Design review: a minibinder against the Htaa domain-containing protein of an unclassified Sphingomonas

The site addressed here poses a mixed chemical problem. Part of it is greasy, with phenylalanine, tyrosine, methionine and leucine side chains exposed close together. Beside them sits a histidine that can hydrogen-bond, and next to that a loop of glycine and alanine, which offers little side chain to grip but does offer its backbone. A binder has to cover the first part with well-fitted nonpolar groups, satisfy the second, and come close enough to the third to use it.

The target is the Htaa domain-containing protein, and the sequence used may be one domain of it: MSEEEGFPGLGWPIRGSFARYVGSLPDGRAALDGAIVASRLCGLVFRLADMGGFDAASGSGVLKFGGRIGFTGHFGMLRLDIAEPWLLIESGAGMLSIAGRSGAEGQDRFDLAAFRIVWSDAAHMEGQGEALALTARGAALFGGAYAEGAELDPFILRLAQ

The binder is a minibinder of 83 residues, and the starting design was: GVLFINFYRRKDGDKLYLRAEGFFISDRNPGKKELVEELRVIFPANDEERKYRSFKQYVLFLAENYVESKFGEDFDVEIKEYN

In silico complex, binder last:
């Protein structure tokens, strides 16, 4: 499997320990949909969908990624759905949001985790997200498995082919 | 300290629920139970024993992660099923 498969994109395993736990369950399932792939580099890659709101000179703005992964287990008691992660980045810090279930509003998103970003190049085309910390709403998404402020796995950001 | 999880089944009308309630007892104040709202878990179910065992496994997984995120991997917090 190519280390670059799925890039340009967001290489993000979300939290590998959670995925391994689900994989250990007799009824554990992970369902992938859209522009998400498995990668040897990071396990999961959400393909770059849009960077029109991103200012490469400053390394700030909005980066949008596509794809979905859904986890289930324990007779449906365990559920986690991560879809269409977006990064809002300003001054080396950011918020990772995901698509929520739309009600009447149609474009429901919620903030999942705060992070710091470290760029590996002056052009802001490659970097790593670190110190990911769950928001209160993000912790609730994990069904109470992790508290507010709990750390998620770092991500790899590659915007150039 | 010790984090206890009390597991039980409860009927409410004609429905059966699997329930878990977590509480913490610190070494400094062993007479006081501190309820842990994050570990109050309720699921509707049938009277199938394997589903109840799966429920316990899931809640213990939640408890382990709660302890890790709240206290770190500190060896002085033990998780036990409450008898």
């Amino acid at each position: 499997m190519s280390e670059e498969e799925g890039f340009p994109g967001l290489g993000w395993p979300i939290r590998g320990s959670f995925a391994r736990y689900v994989g250990s369950l007799p009824d554990g399932r992970a369902a992938l949909d859209g522009a998400i792939v498995a990668s040897r580099l990071c396990g999961l890659v959400f393909r770059l969908a849009d960077m029109g709101g991103f200012d490469a000179a400053s390394g700030s703005g909005v980066l949008k990624f596509g794809g979905r992964i859904g986890f289930t287990g324990h007779f449906g008691m365990l559920r986690l759905d991560i879809a269409e992660p977006w990064l809002l980045i300003e001054s080396g810090a950011g918020m990772l949001s995901i698509a929520g279930r739309s009600g009447a509003e149609g474009q429901d998103r919620f903030d999942l985790a705060a992070f710091r970003i470290v760029w590996s190049d002056a052009a802001h085309m490659e970097g790593q997200g670190e110190a990911l910390a769950l928001t209160a709403r993000g912790a609730a998404l994990f069904g109470g498995a992790y508290a507010e402020g709990a750390e998620l796995d770092p991500f790899i950001l590659r915007l150039a082919q | 300290g010790v984090l206890f999880i009390n597991f039980y089944r409860r009927k409410d009308g004609d429905k059966l629920y699997l329930r878990a309630e977590g509480f913490f007892i610190s070494d400094r104040n062993p007479g006081k139970k501190e309820l842990v709202e994050e570990l109050r878990v309720i699921f509707p179910a049938n009277d199938e024993e394997r589903k109840y065992r799966s429920f316990k496994q899931y809640v213990l997984f939640l408890a382990e992660n709660y302890v890790e995120s709240k206290f770190g991997e500190d060896f002085d917090v033990e998780i036990k099923e409450y008898n």

All structures here are models, and each verdict on binding is a prediction resting on how the modelled interface was judged; nothing was measured.

On the target, the greasy part comprises Phe18, Tyr21, Phe75, Met77 and Leu78, the histidine is His74, and the small-residue loop runs from Gly143 through Ala147, interrupted by Tyr146. The starting binder met this surface mostly with its first helix, residues 50 to 69, helped by Phe43 on its third strand. Each step below changed the current lead, which at first was this starting design.

The first step combined three changes: Leu18 to Val, Ser54 to Arg and Asn65 to Leu. In the binder, Leu18 on the second strand hardly reached target Met77. Ser54 on the helix hydrogen-bonded to His74 through both its backbone and its side chain and lay against Phe75, while Asn65 rested on Ala145 and Tyr146. Predicted recognition of the target was far poorer than in the current lead, which stayed as it was. The model no longer placed the binder with confidence, so there were no new contacts to read. A bulky, charged arginine in place of a small serine may have been part of the trouble, but the three changes were not separated.

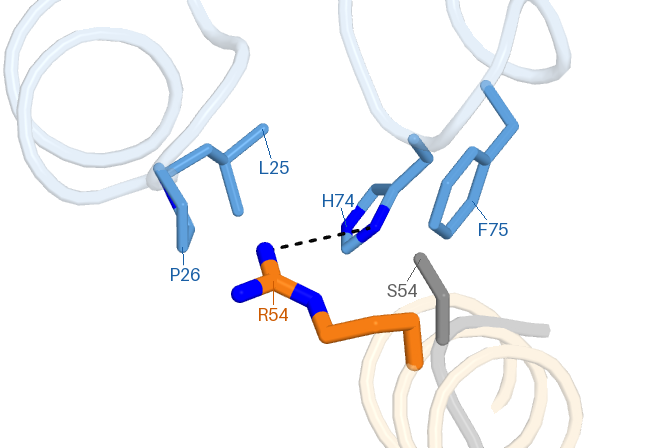
Ser54 to Arg in close-up, with the old side chain in gray, the new one in orange and target residues Leu25, Pro26, His74 and Phe75 in blue. The close-ups each come from a single predicted structure, whose polar contacts are dashed; the text counts only contacts that most of the models share.

The next step was Phe55 to Lys. Phe55, on the binder's helix, packed against target Met77. With lysine introduced, the verdict for binding was a large predicted impairment, and the lead was kept. No trustworthy placement remained. The likely reason is that a charged side chain is a poor substitute for an aromatic one against a nonpolar methionine.

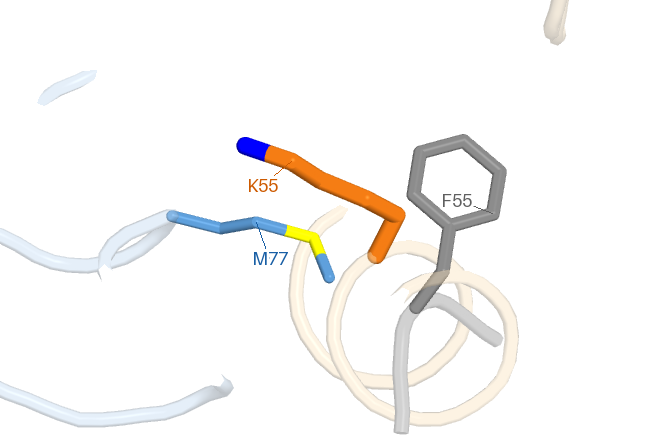
Phe55 to Lys, with the variant laid onto the earlier design's pose, near target Met77.

Arg50 to Tyr followed. Arg50, at the start of the binder's helix, lay against target Phe75. The tyrosine variant was likely on par with the current lead, and was not carried forward. Tyr50 still packed on Phe75, which suggests that either a long or an aromatic side chain can cover that ring.

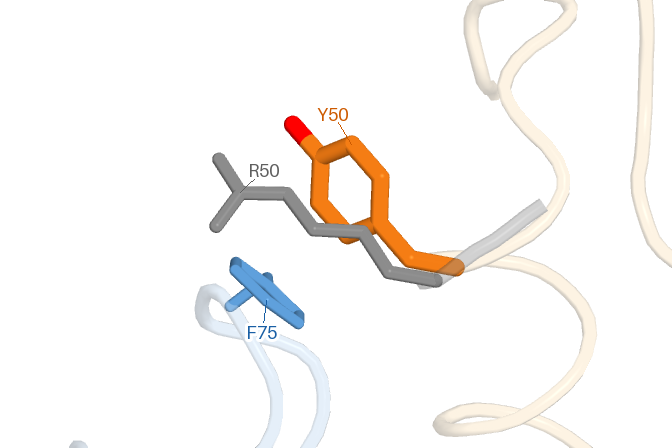
Arg50 to Tyr, beside target Phe75.

Attention then returned to binder position 54, with Ser54 to Gly. As before, the serine made its two kinds of hydrogen bond to His74 and touched Phe75. Predicted affinity was greatly diminished against the current lead, which remained in place. The modelled complex lost its confident arrangement. Glycine has no side chain to bond or pack with, and it also makes a helix more flexible; either could contribute.

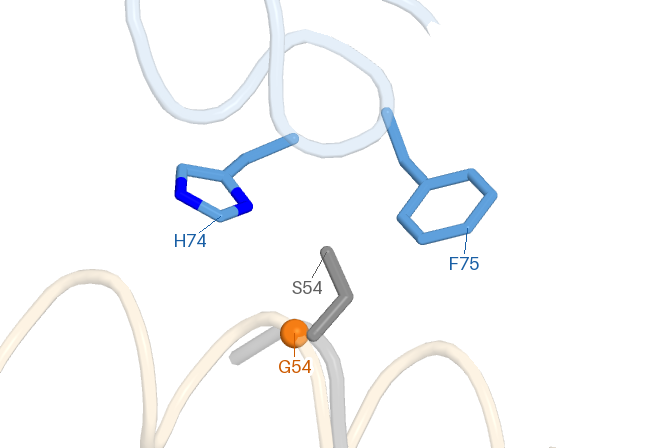
Ser54 to Gly, with target residues His74 and Phe75.

At the same position, Ser54 to Tyr was tried against the same starting contacts with His74 and Phe75. Carrying tyrosine, the binder was probably weaker than the current lead, though the predicted loss was less severe than with glycine. The lead did not change. Tyr54 packed on target Pro26 and Phe75 and kept the backbone hydrogen bond to His74, but the side-chain one was gone. Elsewhere, binder Val41 now reached Met77, Phe43 reached Phe75, and the Tyr58 side chain hydrogen-bonded to the backbone of Met77. These gains did not rescue the prediction, perhaps because the larger side chain fits less comfortably here.

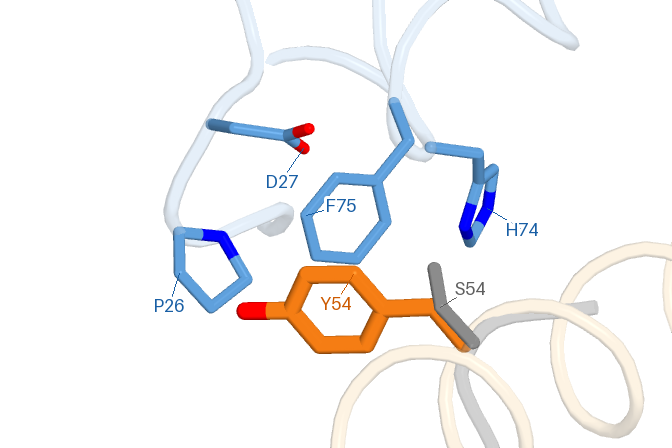
Ser54 to Tyr, with target residues Pro26, Asp27, His74 and Phe75.

Ser54 to Leu replaced the same serine, again with its His74 hydrogen bonds and Phe75 contact at stake. Predicted recognition was about equal to that of the current lead, which was retained. Leu54 packed on Phe75 without either hydrogen bond to His74, while Tyr58 bonded to the backbone of Met77 and Phe61 touched Ala145. Nonpolar contact may have made up for the lost polar ones.

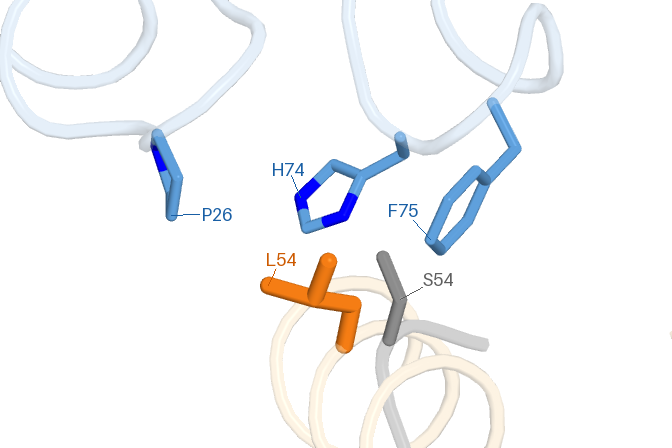
Ser54 to Leu, with target residues Pro26, His74 and Phe75.

Leu62 to Pro came next. Leu62, midway along the binder's helix, packed on target Ala145. With proline introduced, the verdict was a large predicted impairment, and the lead stood. No dependable pose survived. Proline disrupts the middle of a helix, and this helix carries most of the interface, so the damage probably went beyond one contact.

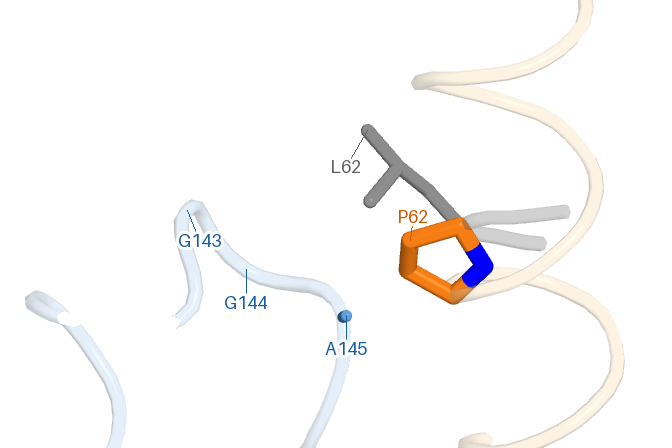
Leu62 to Pro, with the variant laid onto the earlier design's pose, near target residues Gly143, Gly144 and Ala145.

Phe61 to Tyr altered a helix residue that packed against target Phe18 and Tyr21. The tyrosine variant was likely a much poorer binder than the current lead, and was set aside. Again the model gave no confident placement. The change adds only a hydroxyl, so the inference is that this aromatic contact has little tolerance for added polarity or size.

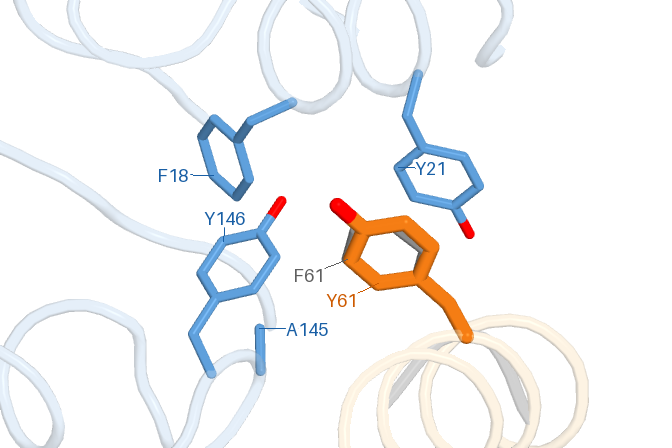
Phe61 to Tyr, with the variant laid onto the earlier design's pose, near target residues Phe18, Tyr21, Ala145 and Tyr146.

Phe43 to Lys moved to the binder's third strand, where Phe43 packed on target Met77. Predicted affinity was greatly diminished, and the lead was unchanged. The confident pose disappeared, as it had with lysine at position 55, and the same mismatch between a charged group and a nonpolar surface is the likeliest explanation.

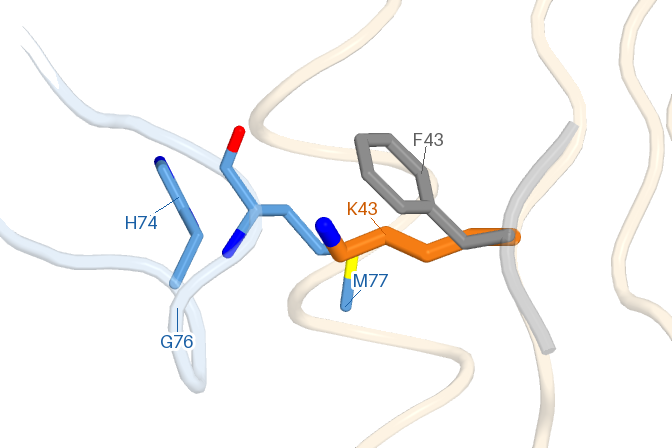
Phe43 to Lys, with the variant laid onto the earlier design's pose, near target residues His74, Gly76 and Met77.

Tyr58 to Thr changed a helix residue in contact with target His74, Met77 and Leu78. Carrying threonine, the binder was probably far stronger than the current lead, and it became the new lead. Thr58 kept His74 and Met77 but gave up Leu78. Val41 now packed on Met77, Phe43 on Phe75 and Ser54 on His74, although the backbone hydrogen bond from Ser54 was lost. A smaller side chain may have let its neighbours settle closer.

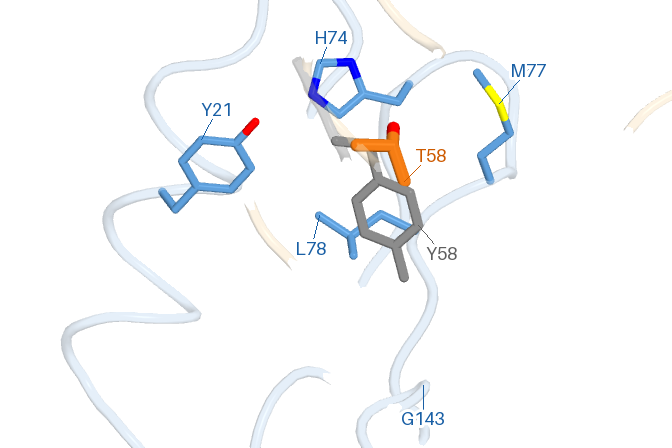
Tyr58 to Thr, with target residues Tyr21, His74, Met77, Leu78 and Gly143.

On that new lead, Glu37 to Gln was tried. Glu37, on the binder's third strand, had no steady contact with the target. Predicted recognition was better than in the current lead, and Gln37 was carried forward. Its side chain hydrogen-bonded to the backbone of target Gly144, and Leu62 also came to pack on that glycine. A neutral amide can make such a bond without burying a charge, which plausibly helps.

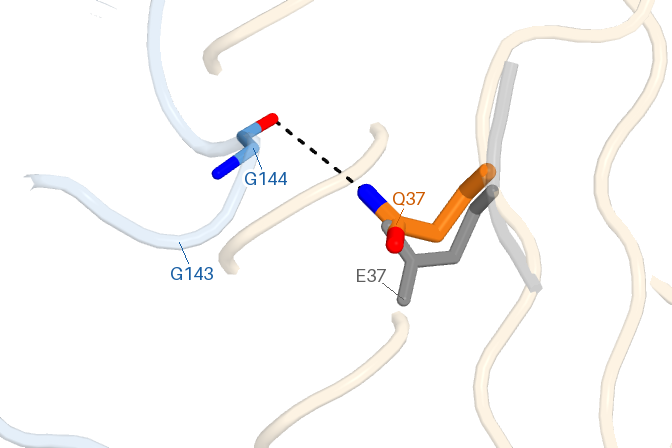
Glu37 to Gln, with target residues Gly143 and Gly144.

Another combined step followed: Ser54 to Val, Phe61 to Tyr and Lys70 to His. In the lead, the Ser54 side chain hydrogen-bonded to His74 and the residue packed on His74 and Phe75; Phe61 packed on Phe18, Tyr21 and Leu78; and Lys70, late in the helix, lay on Ala147. With all three introduced, the verdict was a large predicted impairment, and the lead was kept. No reliable pose remained. Phe61 to Tyr had been just as damaging alone in the starting design, so it is a fair suspect, but the other two were not isolated.

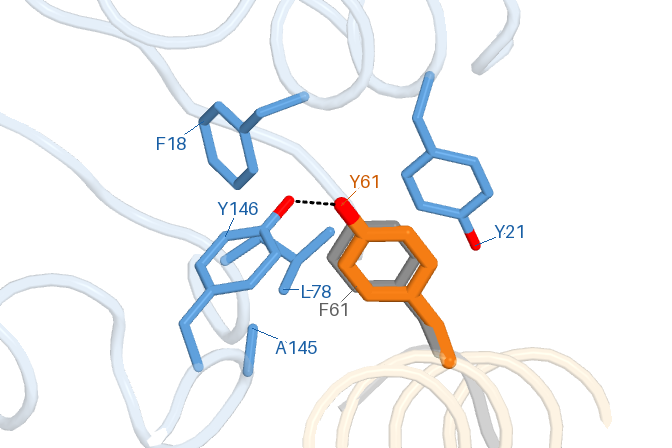
Phe61 to Tyr, one of three changes made together, with target residues Phe18, Tyr21, Leu78, Ala145 and Tyr146.

Tyr66 to Phe tested a helix residue whose backbone hydrogen-bonded with the backbone of target Ala145 and whose side chain packed on Tyr146 and Ala147. The phenylalanine variant was likely on par with the current lead and was not adopted. Every one of those contacts persisted, which suggests that the tyrosine hydroxyl was contributing little.

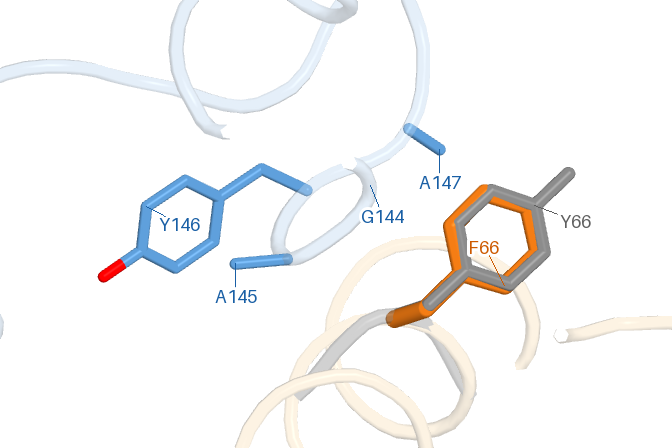
Tyr66 to Phe, with target residues Gly144, Ala145, Tyr146 and Ala147.

The following step joined Asn29 to Asp, Thr58 to Tyr and Tyr66 to Phe. Asn29, in a binder loop, had no steady target contact; Thr58 touched His74 and Met77; Tyr66 held Ala145, Tyr146 and Ala147 as just described. Predicted affinity improved over the current lead, and all three changes were carried forward. Asp29 still touched nothing steadily, and Phe66 kept its contacts. Tyr58 regained Leu78, and the Ser54 backbone bond to His74 returned, while Ser54 lost its packing on His74, Phe61 its contact with Leu78, and Leu62 its contact with Gly144. Tyr66 to Phe had been neutral alone, so the gain probably involved the other changes, but these contacts do not show which.

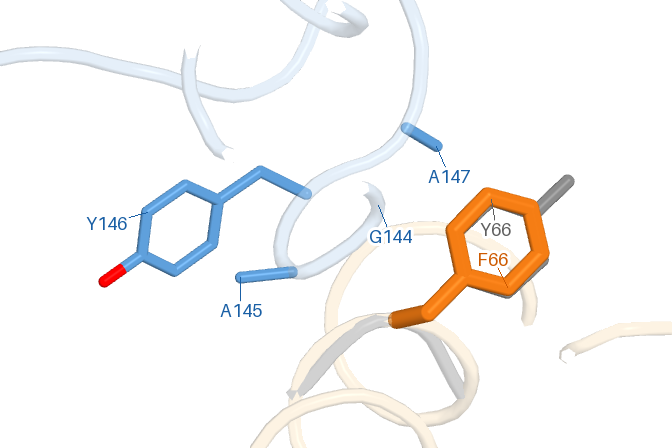
Tyr66 to Phe, one of three changes made together, with target residues Gly144, Ala145, Tyr146 and Ala147.

Arg50 to Lys revisited the residue lying on Phe75. Carrying lysine, the binder was probably no different from the current lead, which stayed. Lys50 only grazed Phe75, so this contact at the edge of the helix seems to matter little to the prediction.

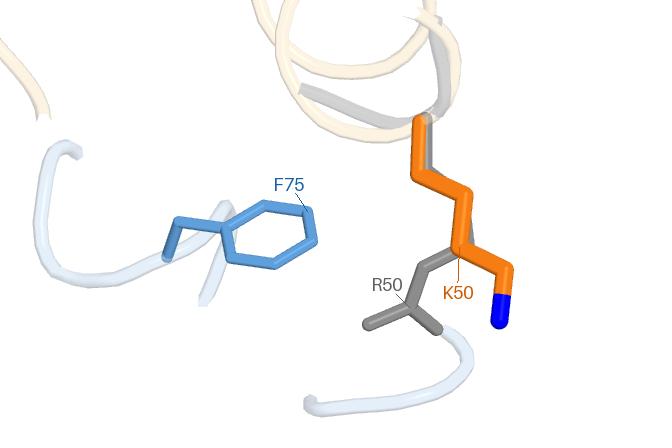
Arg50 to Lys, beside target Phe75.

Tyr58 to Ser then shortened the residue that packed on His74, Met77 and Leu78. Predicted recognition was far poorer than in the current lead, and tyrosine was kept. Ser58 touched only His74, though Phe61 and Leu62 both shifted onto Leu78. Serine is probably too small and polar to cover the nonpolar surface around Met77.

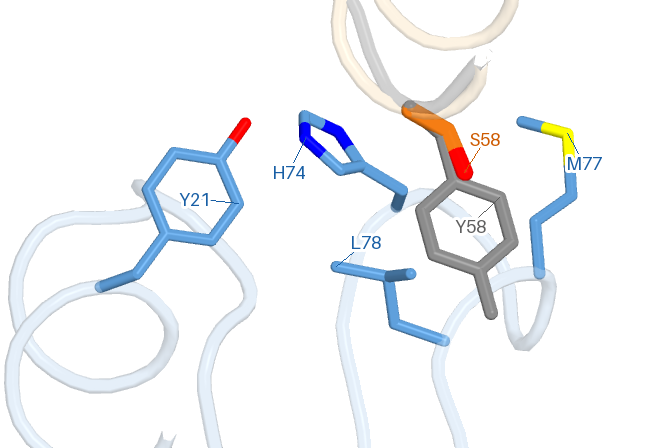
Tyr58 to Ser, with target residues Tyr21, His74, Met77 and Leu78.

Phe61 to Trp enlarged the aromatic residue packed on Phe18 and Tyr21. With tryptophan introduced, the verdict was a large predicted impairment, and the lead held. The binder was modelled in a different pose altogether, with Trp61 against target Pro13, Gly16, Arg40, Cys42 and Gly43. The larger ring system may simply not fit the original spot.

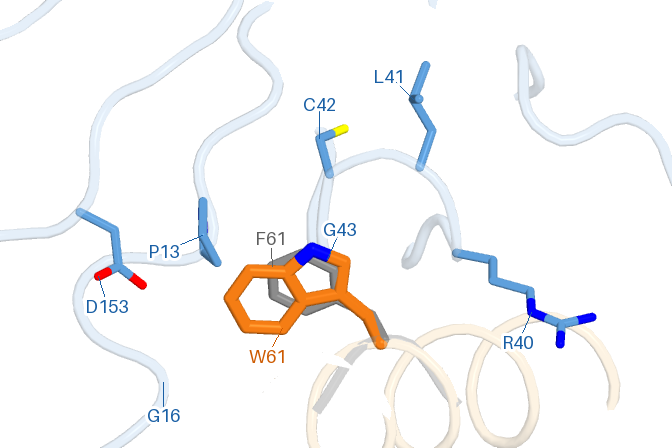
Phe61 to Trp, with the old binder laid onto the new pose, near target residues Pro13, Gly16, Arg40, Leu41, Cys42, Gly43 and Asp153.

Leu62 to Met exchanged one nonpolar side chain for another over Ala145. The methionine variant was likely on par with the current lead, and leucine was retained. Met62 still packed on Ala145, consistent with a contact that needs a nonpolar group more than a particular shape.

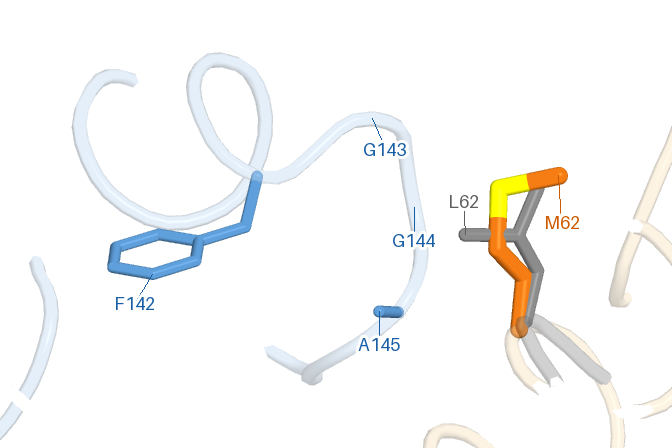
Leu62 to Met, with target residues Phe142, Gly143, Gly144 and Ala145.

That left the lead from the step that joined Asp29, Tyr58 and Phe66, built on Gln37, as the best design overall. It is predicted to bind far better than the start, from which it differs only at positions 29, 37 and 66: GVLFINFYRRKDGDKLYLRAEGFFISDRDPGKKELVQELRVIFPANDEERKYRSFKQYVLFLAENFVESKFGEDFDVEIKEYN

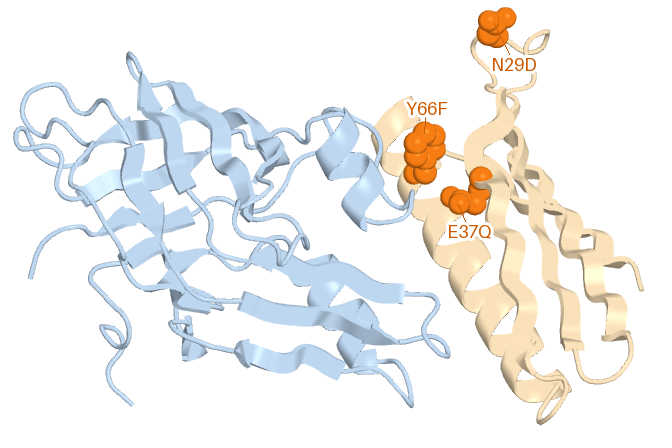
The whole final complex, with the target in pale blue, the binder in pale orange and the side chains that differ from the start as orange spheres.

What the predictions favor for this target is a helix that keeps a nonpolar face against Phe18, Tyr21, Met77 and Ala145. Position 61 is the strictest: phenylalanine suited it, while tyrosine and tryptophan did not. Phenylalanine is also favored at 43 and 55, where lysine fared badly. Position 62 wants a nonpolar, helix-compatible residue, leucine or methionine, and not proline. Position 54 suits serine, with its hydrogen bonds to His74, or leucine against Phe75; glycine and tyrosine are best avoided, and arginine and valine remain doubtful because they were tried only in company. Position 58 depends on its surroundings: threonine was far better than tyrosine in the starting design, yet tyrosine returned within a favorable combination, and serine then did poorly. Glutamine at 37 is favored for its reach to the Gly144 backbone. Position 66 accepts either tyrosine or phenylalanine, and position 50 tolerates arginine, lysine or tyrosine, so neither choice looks pressing. Above all, the predictions advise against placing charge on the Met77 surface or breaking the helix that spans the site.